# Changing an antibody Fv against a cupin-domain protein

The antibody covered a surface of strand edges and loops, where exposed aromatic and proline rings lay among polar groups. The target was an (S)-ureidoglycine aminohydrolase cupin domain-containing protein from Chloroflexota, possibly one domain of it.

Target sequence: MNASRQNITSTTVSETNLDPWPIGKENILSGDAEAYGTVLWQSKDKLLCNGVWSCTAGKFNWEYTWNETFYLTQGKMTISVNNAESTEYNAGDLVFIPNGTSTTWTIIEPVRKVFHLESETPLEF

Starting Fv: VH: QVQLVESGGGVVQPGRSLRLSCAASGFDFSKFNIHWVRQAPGKGLEWVALISHDGKQKYYADSVKGRFTISRDNSKNTVYLQVNTLRAEDTALYYCARFYVLFAQSAELKKSYWGQGTLVTVSS VL: QSVLTQPPSVSAAPGQMVTISCSGSSSDDDNYVVSWYQHLPGTAPKLLIYDADKRPSGIPDRFSGSKSGTSVTLGITGLQTGDEADYYCGTHDLTTSIVVFGGGTKLTVL

Folding the sequences together gives this model.
């Protein structure tokens, strides 16, 4: 029942079943930006989790309340910090975004990523 | 308003087949996974199968694997359960359901919606 | 597959409280979260509690959940005759969404 068990869990990233994780309408700036995701594993204290996320083309804001490491497996996107100059990311890129960062995401080509979240307080969704 | 309506149940002999349907309305059906859950007379709930929103992933309980096939037609907002090689122990009320999504931030996605069920009776 | 054990029945008078336990086998589970469902006669099952202790909107706060180790508990206070139902715990695999239900607990309000 609990994530403290010592079993290996795994999924094939390109084929993982994803649930709808809609981005809040107040954060959508343009396009549909339909997001989906799933969690592979979550720590018992809920400070850590990892999984798979996808999103269609669009633009949205995201205010980070956790650290995120992600690896982009598909697509093309940019991120700007505090509405500054955007940085482009493509499939194959490994990215770290620290807690407290104010970001704007632009999904240019539909993306899929593997992510790992780390929080100082339990992650509550 | 979210609704799920099952149909296609009936009385059949062992070894026969039925196709159950689940018609959905009131939500964007193509974004959601759909489950089938059954309850045999005098028994508890038993999860049966699920199909992912895009139809690419399908999972089955061991008790029905190889005999049941789940499918969906997103243009008709419908999920199907083909129930083949029916046995007496498959007698049950069959529900379809949209389960909650734990990690979505929307309160509406923290709800579960079930139909009223369609009865399958396997009797010789 | 996980085995979820619940008492087969519990009972109490109107206005009292009950708890219903749910525990998994000691064989390893892993990426599962626990939910509770109410199944009133002649109706569809209804989600009461998700992720062990969270209530969906519209569920009264007299329904509560808690978790300790591999064991989870549903609490119902201020019992009403309308609470007479079967109650199921269920585990949801975080990745596949496969569900396993407990055997159910029949609540009688006397």
């Amino acid at each position: 029942m609990n994530a403290s068990r010592q079993n290996i869990t795994s999924t094939t990233v390109s084929e993982t079943n994803l649930d709808p994780w809609p981005i809040g309408k107040e954060n959508i700036l343009s396009g549909d930006a339909e997001a989906y995701g799933t969690v592979l594993w979550q720590s018992k204290d809920k400070l850590l989790c990892n999984g798979v996320w996808s999103c269609t083309a669009g633009k949205f804001n995201w205010e980070y309340t956790w650290n995120e490491t992600f690896y982009l497996t598909q697509g093309k996107m940019t991120i700007s910090v505090n509405n500054a100059e955007s940085t482009e990311y493509n499939a194959g890129d490994l990215v770290f975004i620290p807690n407290g960062t104010s970001t704007t995401w632009t999904i240019i080509e539909p993306v899929r990523k593997v992510f790992h979240l780390e929080s100082e307080t339990p992650l509550e969704f | 308003q979210v609704q799920l309506v099952e149909s296609g149940g009936g009385v059949v002999q062992p070894g026969r087949s039925l196709r159950l349907s689940c018609a959905a309305s009131g939500f964007d059906f193509s974004k959601f996974n759909i489950h089938w859950v059954r309850q045999a007379p005098g028994k508890g709930l038993e999860w049966v199968a699920l199909i992912s929103h895009d139809g690419k992933q399908k999972y089955y309980a061991d008790s029905v694997k190889g005999r049941f096939t789940i499918s969906r037609d997103n243009s008709k907002n419908t999920v199907y359960l083909q129930v083949n090689t029916l046995r007496a122990e498959d007698t049950a009320l069959y529900y379809c359901a949209r389960f909650y999504v734990l990690f979505a931030q929307s309160a509406e996605l923290k709800k579960s919606y079930w139909g009223q069920g369609t009865l399958v009776t396997v009797s010789s | 597959q996980s085995v979820l054990t619940q008492p087969p029945s519990v009972s109490a008078a109107p206005g009292q409280m009950v708890t219903i336990s749910c525990s998994g086998s000691s064989s390893d589970d892993d990426n599962y979260v626990v939910s509770w469902y109410q199944h009133l006669p002649g109706t569809a099952p209804k989600l009461l509690i998700y992720d062990a202790d969270k209530r969906p909107s519209g569920i009264p706060d007299r329904f509560s959940g808690s978790k300790s180790g591999t064991s989870v508990t549903l609490g119902i206070t201020g019992l009403q005759t309308g609470d007479e139902a079967d109650y199921y715990c269920g585990t949801h695999d975080l990745t596949t969404s496969i569900v396993v239900f407990g055997g159910g607990t029949k609540l009688t309000v006397l």

All structures and effects on binding were judged by computer prediction, and none was measured. Each candidate was compared with the parent, the best design up to that point. Numbering runs sequentially along each chain, rather than following an antibody scheme.

## Heavy-chain p.Ser52Thr and p.Val101Pro, light-chain p.Asp29Pro

Predicted binding was far weaker. In the parent, heavy-chain Ser52 (CDR-H2) and Val101 (CDR-H3) lay against target Asn17 and Asp19 respectively, while light-chain Asp29 (CDR-L1) met target Arg5. The new prolines may have strained their loops, but the candidate could not be placed reliably.

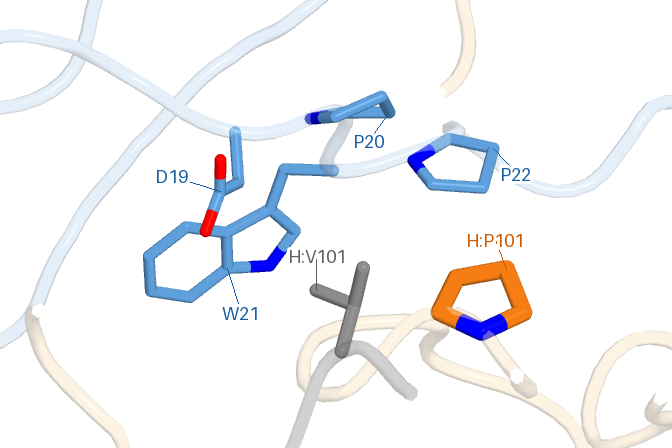
Heavy-chain p.Val101Pro near target Asp19 to Pro22, with the old side chain gray, the new one orange and the target blue. In every panel, a dashed line is a polar contact in that particular model; a bond that most other predictions lack is treated as absent in the text.

## Heavy-chain p.Ser52Thr and p.Phe103Val, light-chain p.Asp30Met

Predicted affinity fell sharply, and again no dependable pose emerged. Heavy-chain Phe103 (CDR-H3) had nestled among target Trp21, Val39, Gln42 and Phe125, a space valine was probably too small to fill. Light-chain Asp30 (CDR-L1) had lacked a consistent partner.

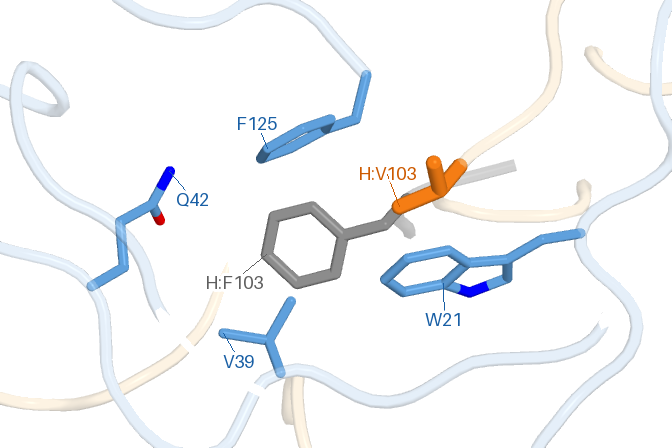
Heavy-chain p.Phe103Val with target Trp21, Val39, Gln42 and Phe125.

## Light-chain p.Asp29Gln and p.Thr95Pro

The modelled interaction got stronger, making this candidate the parent. Light-chain Thr95 (CDR-L3) had hydrogen-bonded to the backbone of target Val39 and Leu40; proline instead laid its nonpolar ring against Leu40. Light-chain Gln29 gave up the contact with target Arg5. The pose shifted, and heavy-chain Leu102 gained a backbone hydrogen bond to target Trp21.

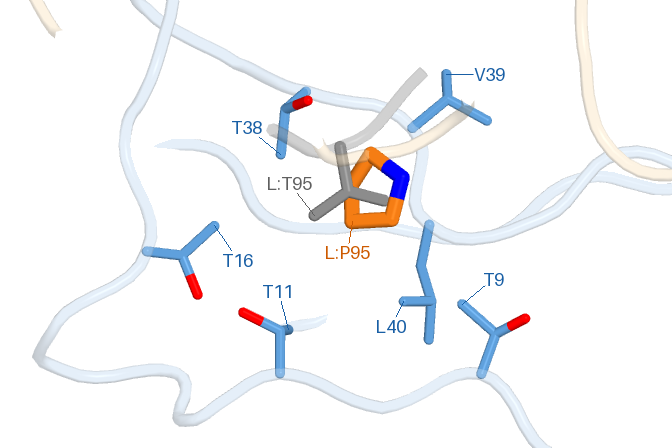
Light-chain p.Thr95Pro near target Thr38, Val39 and Leu40.

## Heavy-chain p.Leu102Pro, light-chain p.His92Arg

This pair was predicted to be beneficial and was carried forward. Light-chain position 92 (CDR-L3), previously without a stable contact, formed a salt bridge to target Asp19 as the pose shifted. Heavy-chain Pro102 retained the backbone bond to target Trp21 and perhaps stiffened CDR-H3. Either change could have helped.

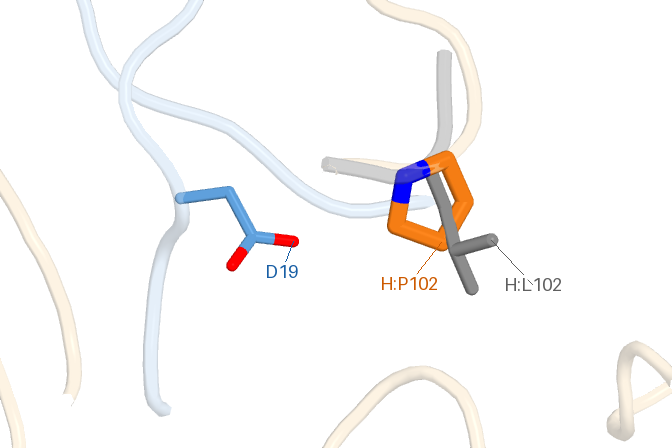
Heavy-chain p.Leu102Pro near target Asp19.

## Heavy-chain p.Phe103Met, light-chain p.Asp30Val and p.Ser97Arg

By the model, this candidate was much less likely to bind. Light-chain Asp30 had by now acquired bonds to target Gln6, Trp41 and Lys44, all lost with valine. In a different pose, heavy-chain Met103 touched target Trp21, Trp66, Leu117 and Phe125, and light-chain position 97 (CDR-L3) exchanged target Asn17 for Asp19 and Thr38. The new contacts evidently did not compensate.

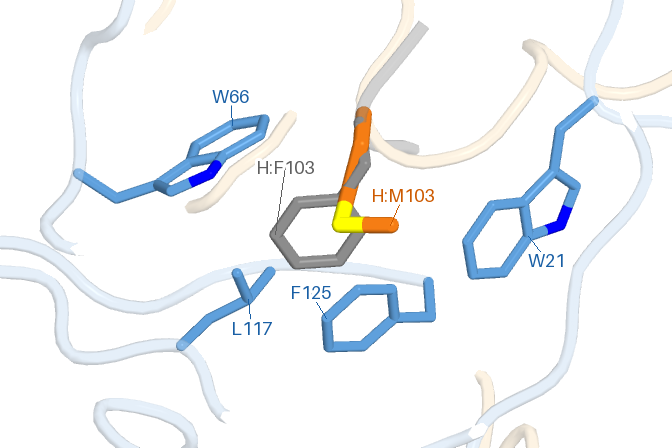
Heavy-chain p.Phe103Met with target Trp21, Trp66, Leu117 and Phe125, the old binder overlaid on the new pose.

## Heavy-chain p.Asn33Asp and p.Leu50Glu

These changes were predicted to be strongly deleterious and left the pose uncertain. Heavy-chain Asn33 (CDR-H1) had hydrogen-bonded to target Asn17 and Asp19, while heavy-chain Leu50 (CDR-H2) grazed Asn17. Two carboxylates near Asp19 probably brought repulsion, and aspartate lacked asparagine's donor group.

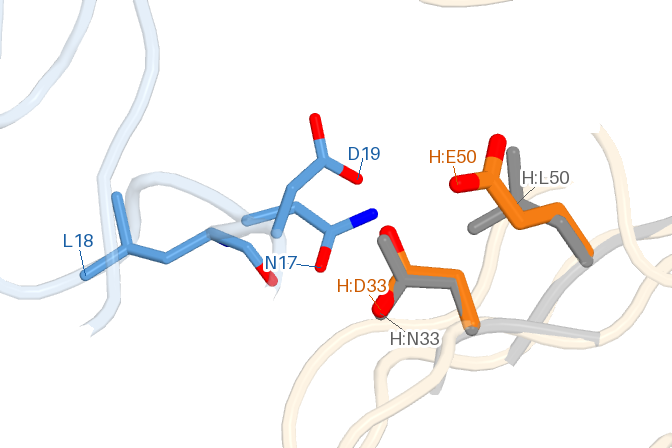
Heavy-chain p.Asn33Asp and p.Leu50Glu overlaid on the parent's pose, with target Asn17, Leu18 and Asp19.

## Heavy-chain p.Val101Gln, light-chain p.Asp30Ala

The modelled interaction got much weaker. Heavy-chain Gln101 still lay against target Asp19 and Pro20. Light-chain Ala30, however, only brushed target Trp41 and Gln42, forfeiting aspartate's hydrogen bonds and its salt bridge to target Lys44, a plausible part of the cost.

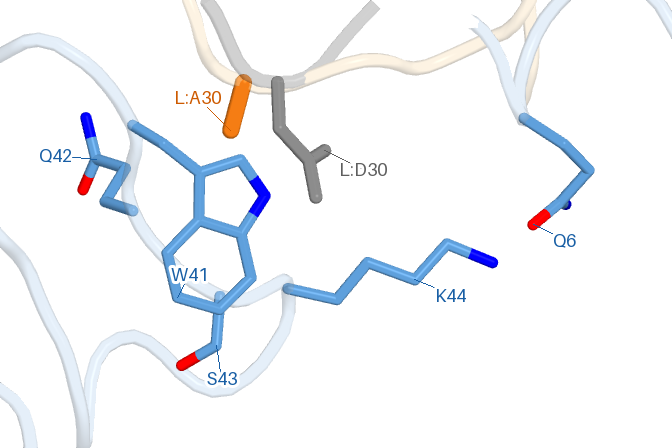
Light-chain p.Asp30Ala near target Gln6, Trp41 and Lys44.

## Heavy-chain p.Phe32Met, light-chain p.Thr96Ser

The predicted effect was neutral, so the parent stayed. Heavy-chain Met32 (CDR-H1) covered target Pro20 as phenylalanine had, suggesting that another hydrophobic group could serve. Light-chain position 96 (CDR-L3) and heavy-chain Asn33 both lost hydrogen bonds to target Asn17 without evident penalty.

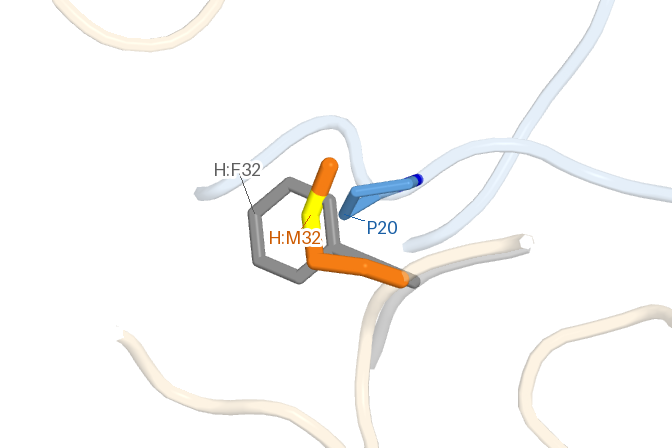
Heavy-chain p.Phe32Met beside target Pro20.

## Heavy-chain p.Val101Arg, light-chain p.Lys54Arg

Predicted affinity fell steeply. Heavy-chain Arg101 reached target Trp21 and Phe125, but its neighbours Pro102 and Phe103 lost Trp21, as though crowded out. Light-chain position 54 (CDR-L2) lost its salt bridge to target Glu124 while remaining near the like charge of target Lys46.

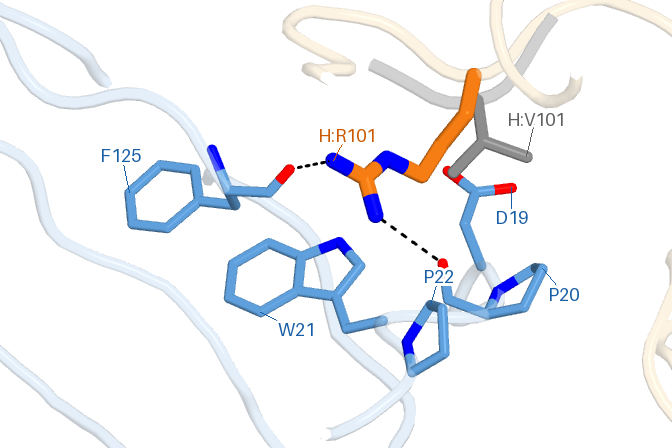
Heavy-chain p.Val101Arg with target Asp19 to Pro22 and Phe125.

## Heavy-chain p.Gln105Tyr, light-chain p.Pro95Tyr

Predicted binding was weaker. Heavy-chain Tyr105 (CDR-H3) made fuller contact with target Phe125, and light-chain Tyr95 extended beyond target Leu40 to Thr9, Ser10 and Thr11. Yet heavy-chain Pro102 and Phe103 again lost target Trp21, suggesting that the added bulk disturbed the fit.

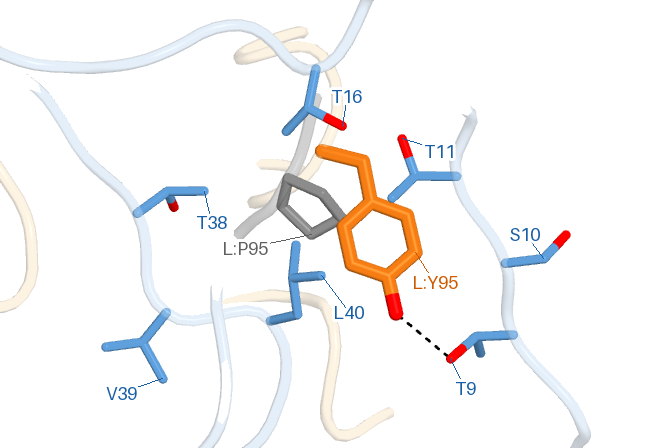
Light-chain p.Pro95Tyr near target Thr9, Ser10, Thr11 and Leu40.

## Heavy-chain p.Val101Leu, light-chain p.Asp28Leu

The model rated binding far less likely. Light-chain Asp28 (CDR-L1) had hydrogen-bonded to target Ser4 and, through its backbone, to Gln6 and Lys44; nonpolar leucine kept none of these. Heavy-chain Leu101 preserved valine's contacts, although neighbouring Pro102 lost its bond to target Trp21.

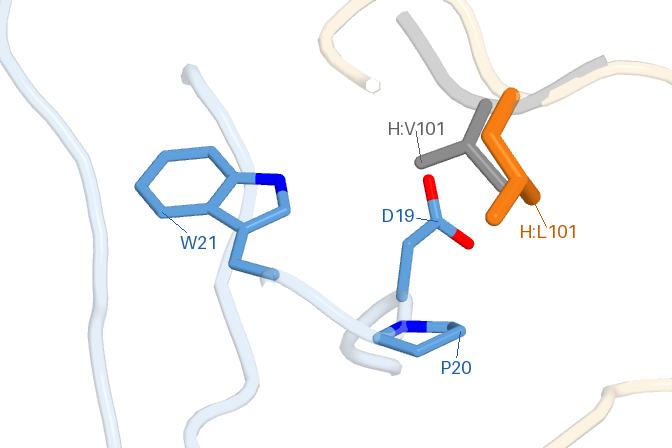
Heavy-chain p.Val101Leu beside target Asp19, Pro20 and Trp21.

## Heavy-chain p.Gln57Asn, light-chain p.Gln29Asp and p.Asp93Pro

Predicted affinity rose, and this candidate became the parent. The shorter heavy-chain Asn57 (CDR-H2) still bonded to the backbone of target Glu15, while heavy-chain Tyr59 took up contact with target Asn17. Restoring light-chain Asp29 removed hydrogen bonds to target Arg5 and Asn7. Light-chain position 93 (CDR-L3) had no lasting contact before or after, though proline may have steadied the loop. The contacts did not clearly explain the gain.

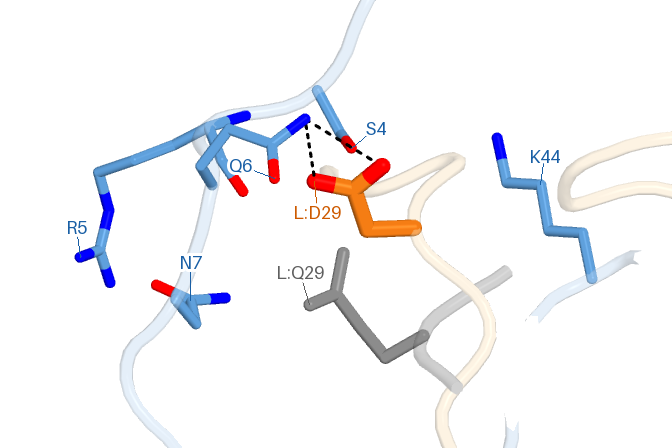
Light-chain p.Gln29Asp near target Ser4 to Asn7 and Lys44.

## Heavy-chain p.Asn57Gln and p.Pro102Leu, light-chain p.Pro95Thr

These three reversions weakened the modelled interaction. Heavy-chain Gln57 touched target Glu15 without the hydrogen bond, and heavy-chain position 102 traded slight contact with target Asp19 and Trp21 for slight contact with Phe125. Light-chain Thr95 bonded to target Thr38 and Val39 but left Leu40, as did light-chain Asn31.

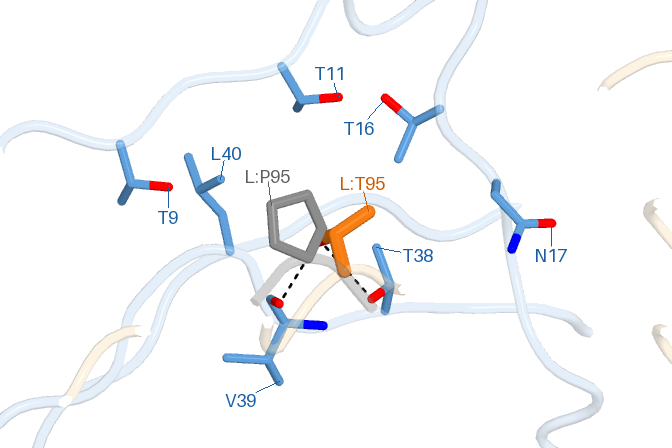
Light-chain p.Pro95Thr with target Thr38, Val39 and Leu40.

## Heavy-chain p.His53Tyr and p.Leu109Trp

The pair was predicted to be deleterious. Heavy-chain Tyr53 (CDR-H2) rested against target Tyr36 as histidine had, and heavy-chain Trp109 (CDR-H3) covered target Pro20 as well as Pro22. Light-chain Pro95 lost target Thr38, but the contacts offered no firm explanation.

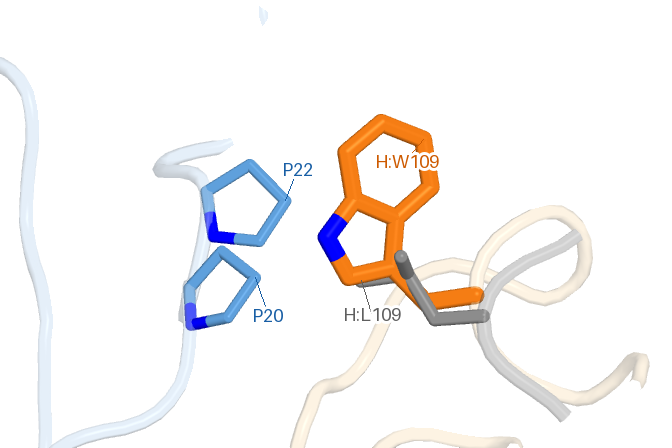
Heavy-chain p.Leu109Trp with target Pro20 and Pro22.

## Heavy-chain p.Asn57Gln, light-chain p.Pro95Thr

Predicted affinity fell, this time with heavy-chain Pro102 retained. Heavy-chain Gln57 bonded to the target backbone from Glu15 to Asn17, and light-chain Thr95 touched target Thr11 and Leu40. However, light-chain Asn31 again lost its bond to Leu40, hinting that Pro95 helped position the light-chain loops.

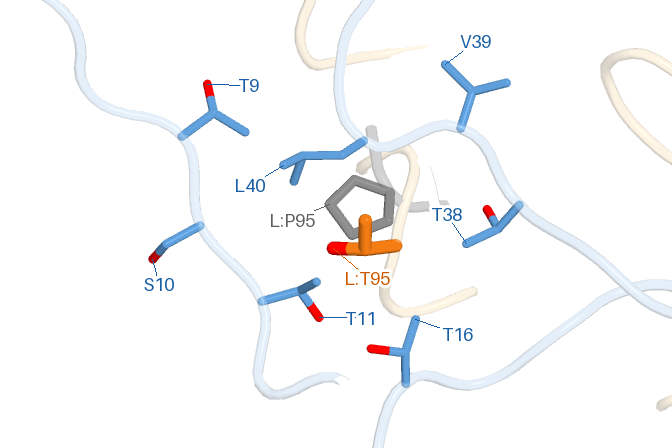
Light-chain p.Pro95Thr near target Thr11, Thr38 and Leu40.

## Heavy-chain p.His53Tyr, light-chain p.Ser27Gln and p.Thr96His

This candidate was less likely to bind, by the model. Light-chain Thr96 had hydrogen-bonded to target Asn17 and Asp19, whereas the bulkier histidine only skimmed Asn17. Light-chain position 27 (CDR-L1) lost a marginal contact with target Arg5, and heavy-chain Tyr53 stayed against target Tyr36.

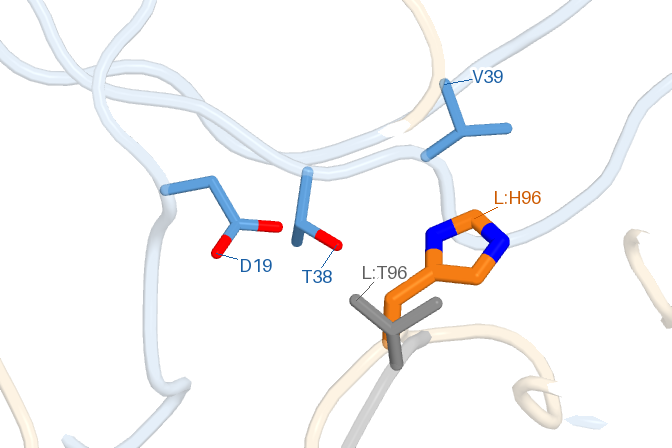
Light-chain p.Thr96His with target Asp19, Thr38 and Val39.

## Heavy-chain p.Asn33Leu, light-chain p.Ser26Leu

Predicted binding weakened. Although similar to asparagine in size, heavy-chain Leu33 could not reproduce its hydrogen bonds to target Asn17, Leu18 and Asp19. Light-chain Thr96 lost its bonds there too, suggesting a shared network. Light-chain position 26 (CDR-L1) gave up only a glancing contact with target Arg5.

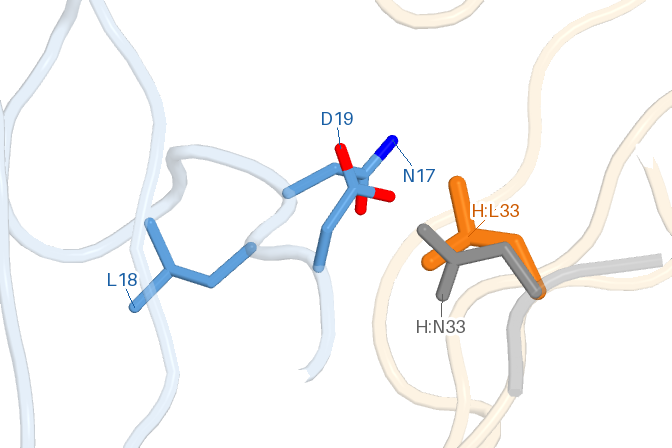
Heavy-chain p.Asn33Leu with target Asn17, Leu18 and Asp19.

## The resulting design

The best design carried heavy-chain p.Gln57Asn and p.Leu102Pro with light-chain p.His92Arg, p.Asp93Pro and p.Thr95Pro. Its predicted binding was far stronger than the starting Fv's, and its interface was modelled with confidence.

Final Fv: VH: QVQLVESGGGVVQPGRSLRLSCAASGFDFSKFNIHWVRQAPGKGLEWVALISHDGKNKYYADSVKGRFTISRDNSKNTVYLQVNTLRAEDTALYYCARFYVPFAQSAELKKSYWGQGTLVTVSS VL: QSVLTQPPSVSAAPGQMVTISCSGSSSDDDNYVVSWYQHLPGTAPKLLIYDADKRPSGIPDRFSGSKSGTSVTLGITGLQTGDEADYYCGTRPLPTSIVVFGGGTKLTVL

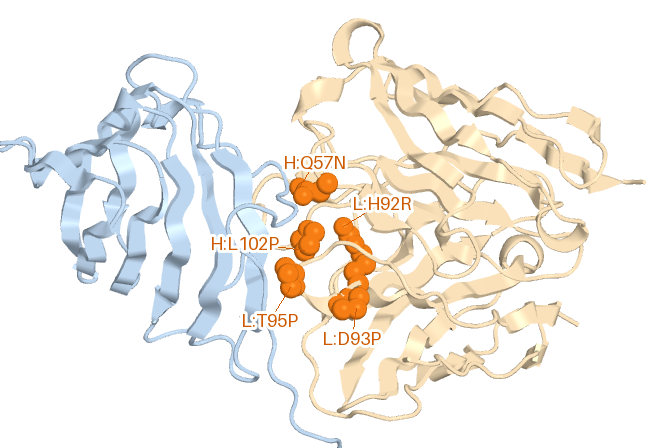
The final complex, with the target pale blue, the binder pale orange and side chains differing from the start as orange spheres.

## What the predictions favored

Since changes always came in groups, preferences at single positions remained inferences. Around target Asn17 to Asp19, the predictions favored compact hydrogen-bonding side chains at heavy-chain Asn33 and light-chain Thr96, with heavy-chain Asn57 reaching target Glu15. Light-chain Arg92 could offer an opposite charge to Asp19, although that salt bridge was not a steady feature.

Target Pro20, Trp21, Pro22 and Phe125 called for hydrophobic partners on the heavy chain: phenylalanine or methionine at 32, small Val101, aromatic Phe103, and Leu109. At target Leu40, the predictions favored light-chain Pro95 for packing and Asn31 for a backbone hydrogen bond. Light-chain Asp28 and Asp30 appeared worth keeping near target Ser4 and Lys44, though their bonds varied between parents.

The predictions argued against adding acids near target Asp19, making those polar positions nonpolar, replacing heavy-chain Val101 or Phe103, and introducing larger rings simply to touch more surface.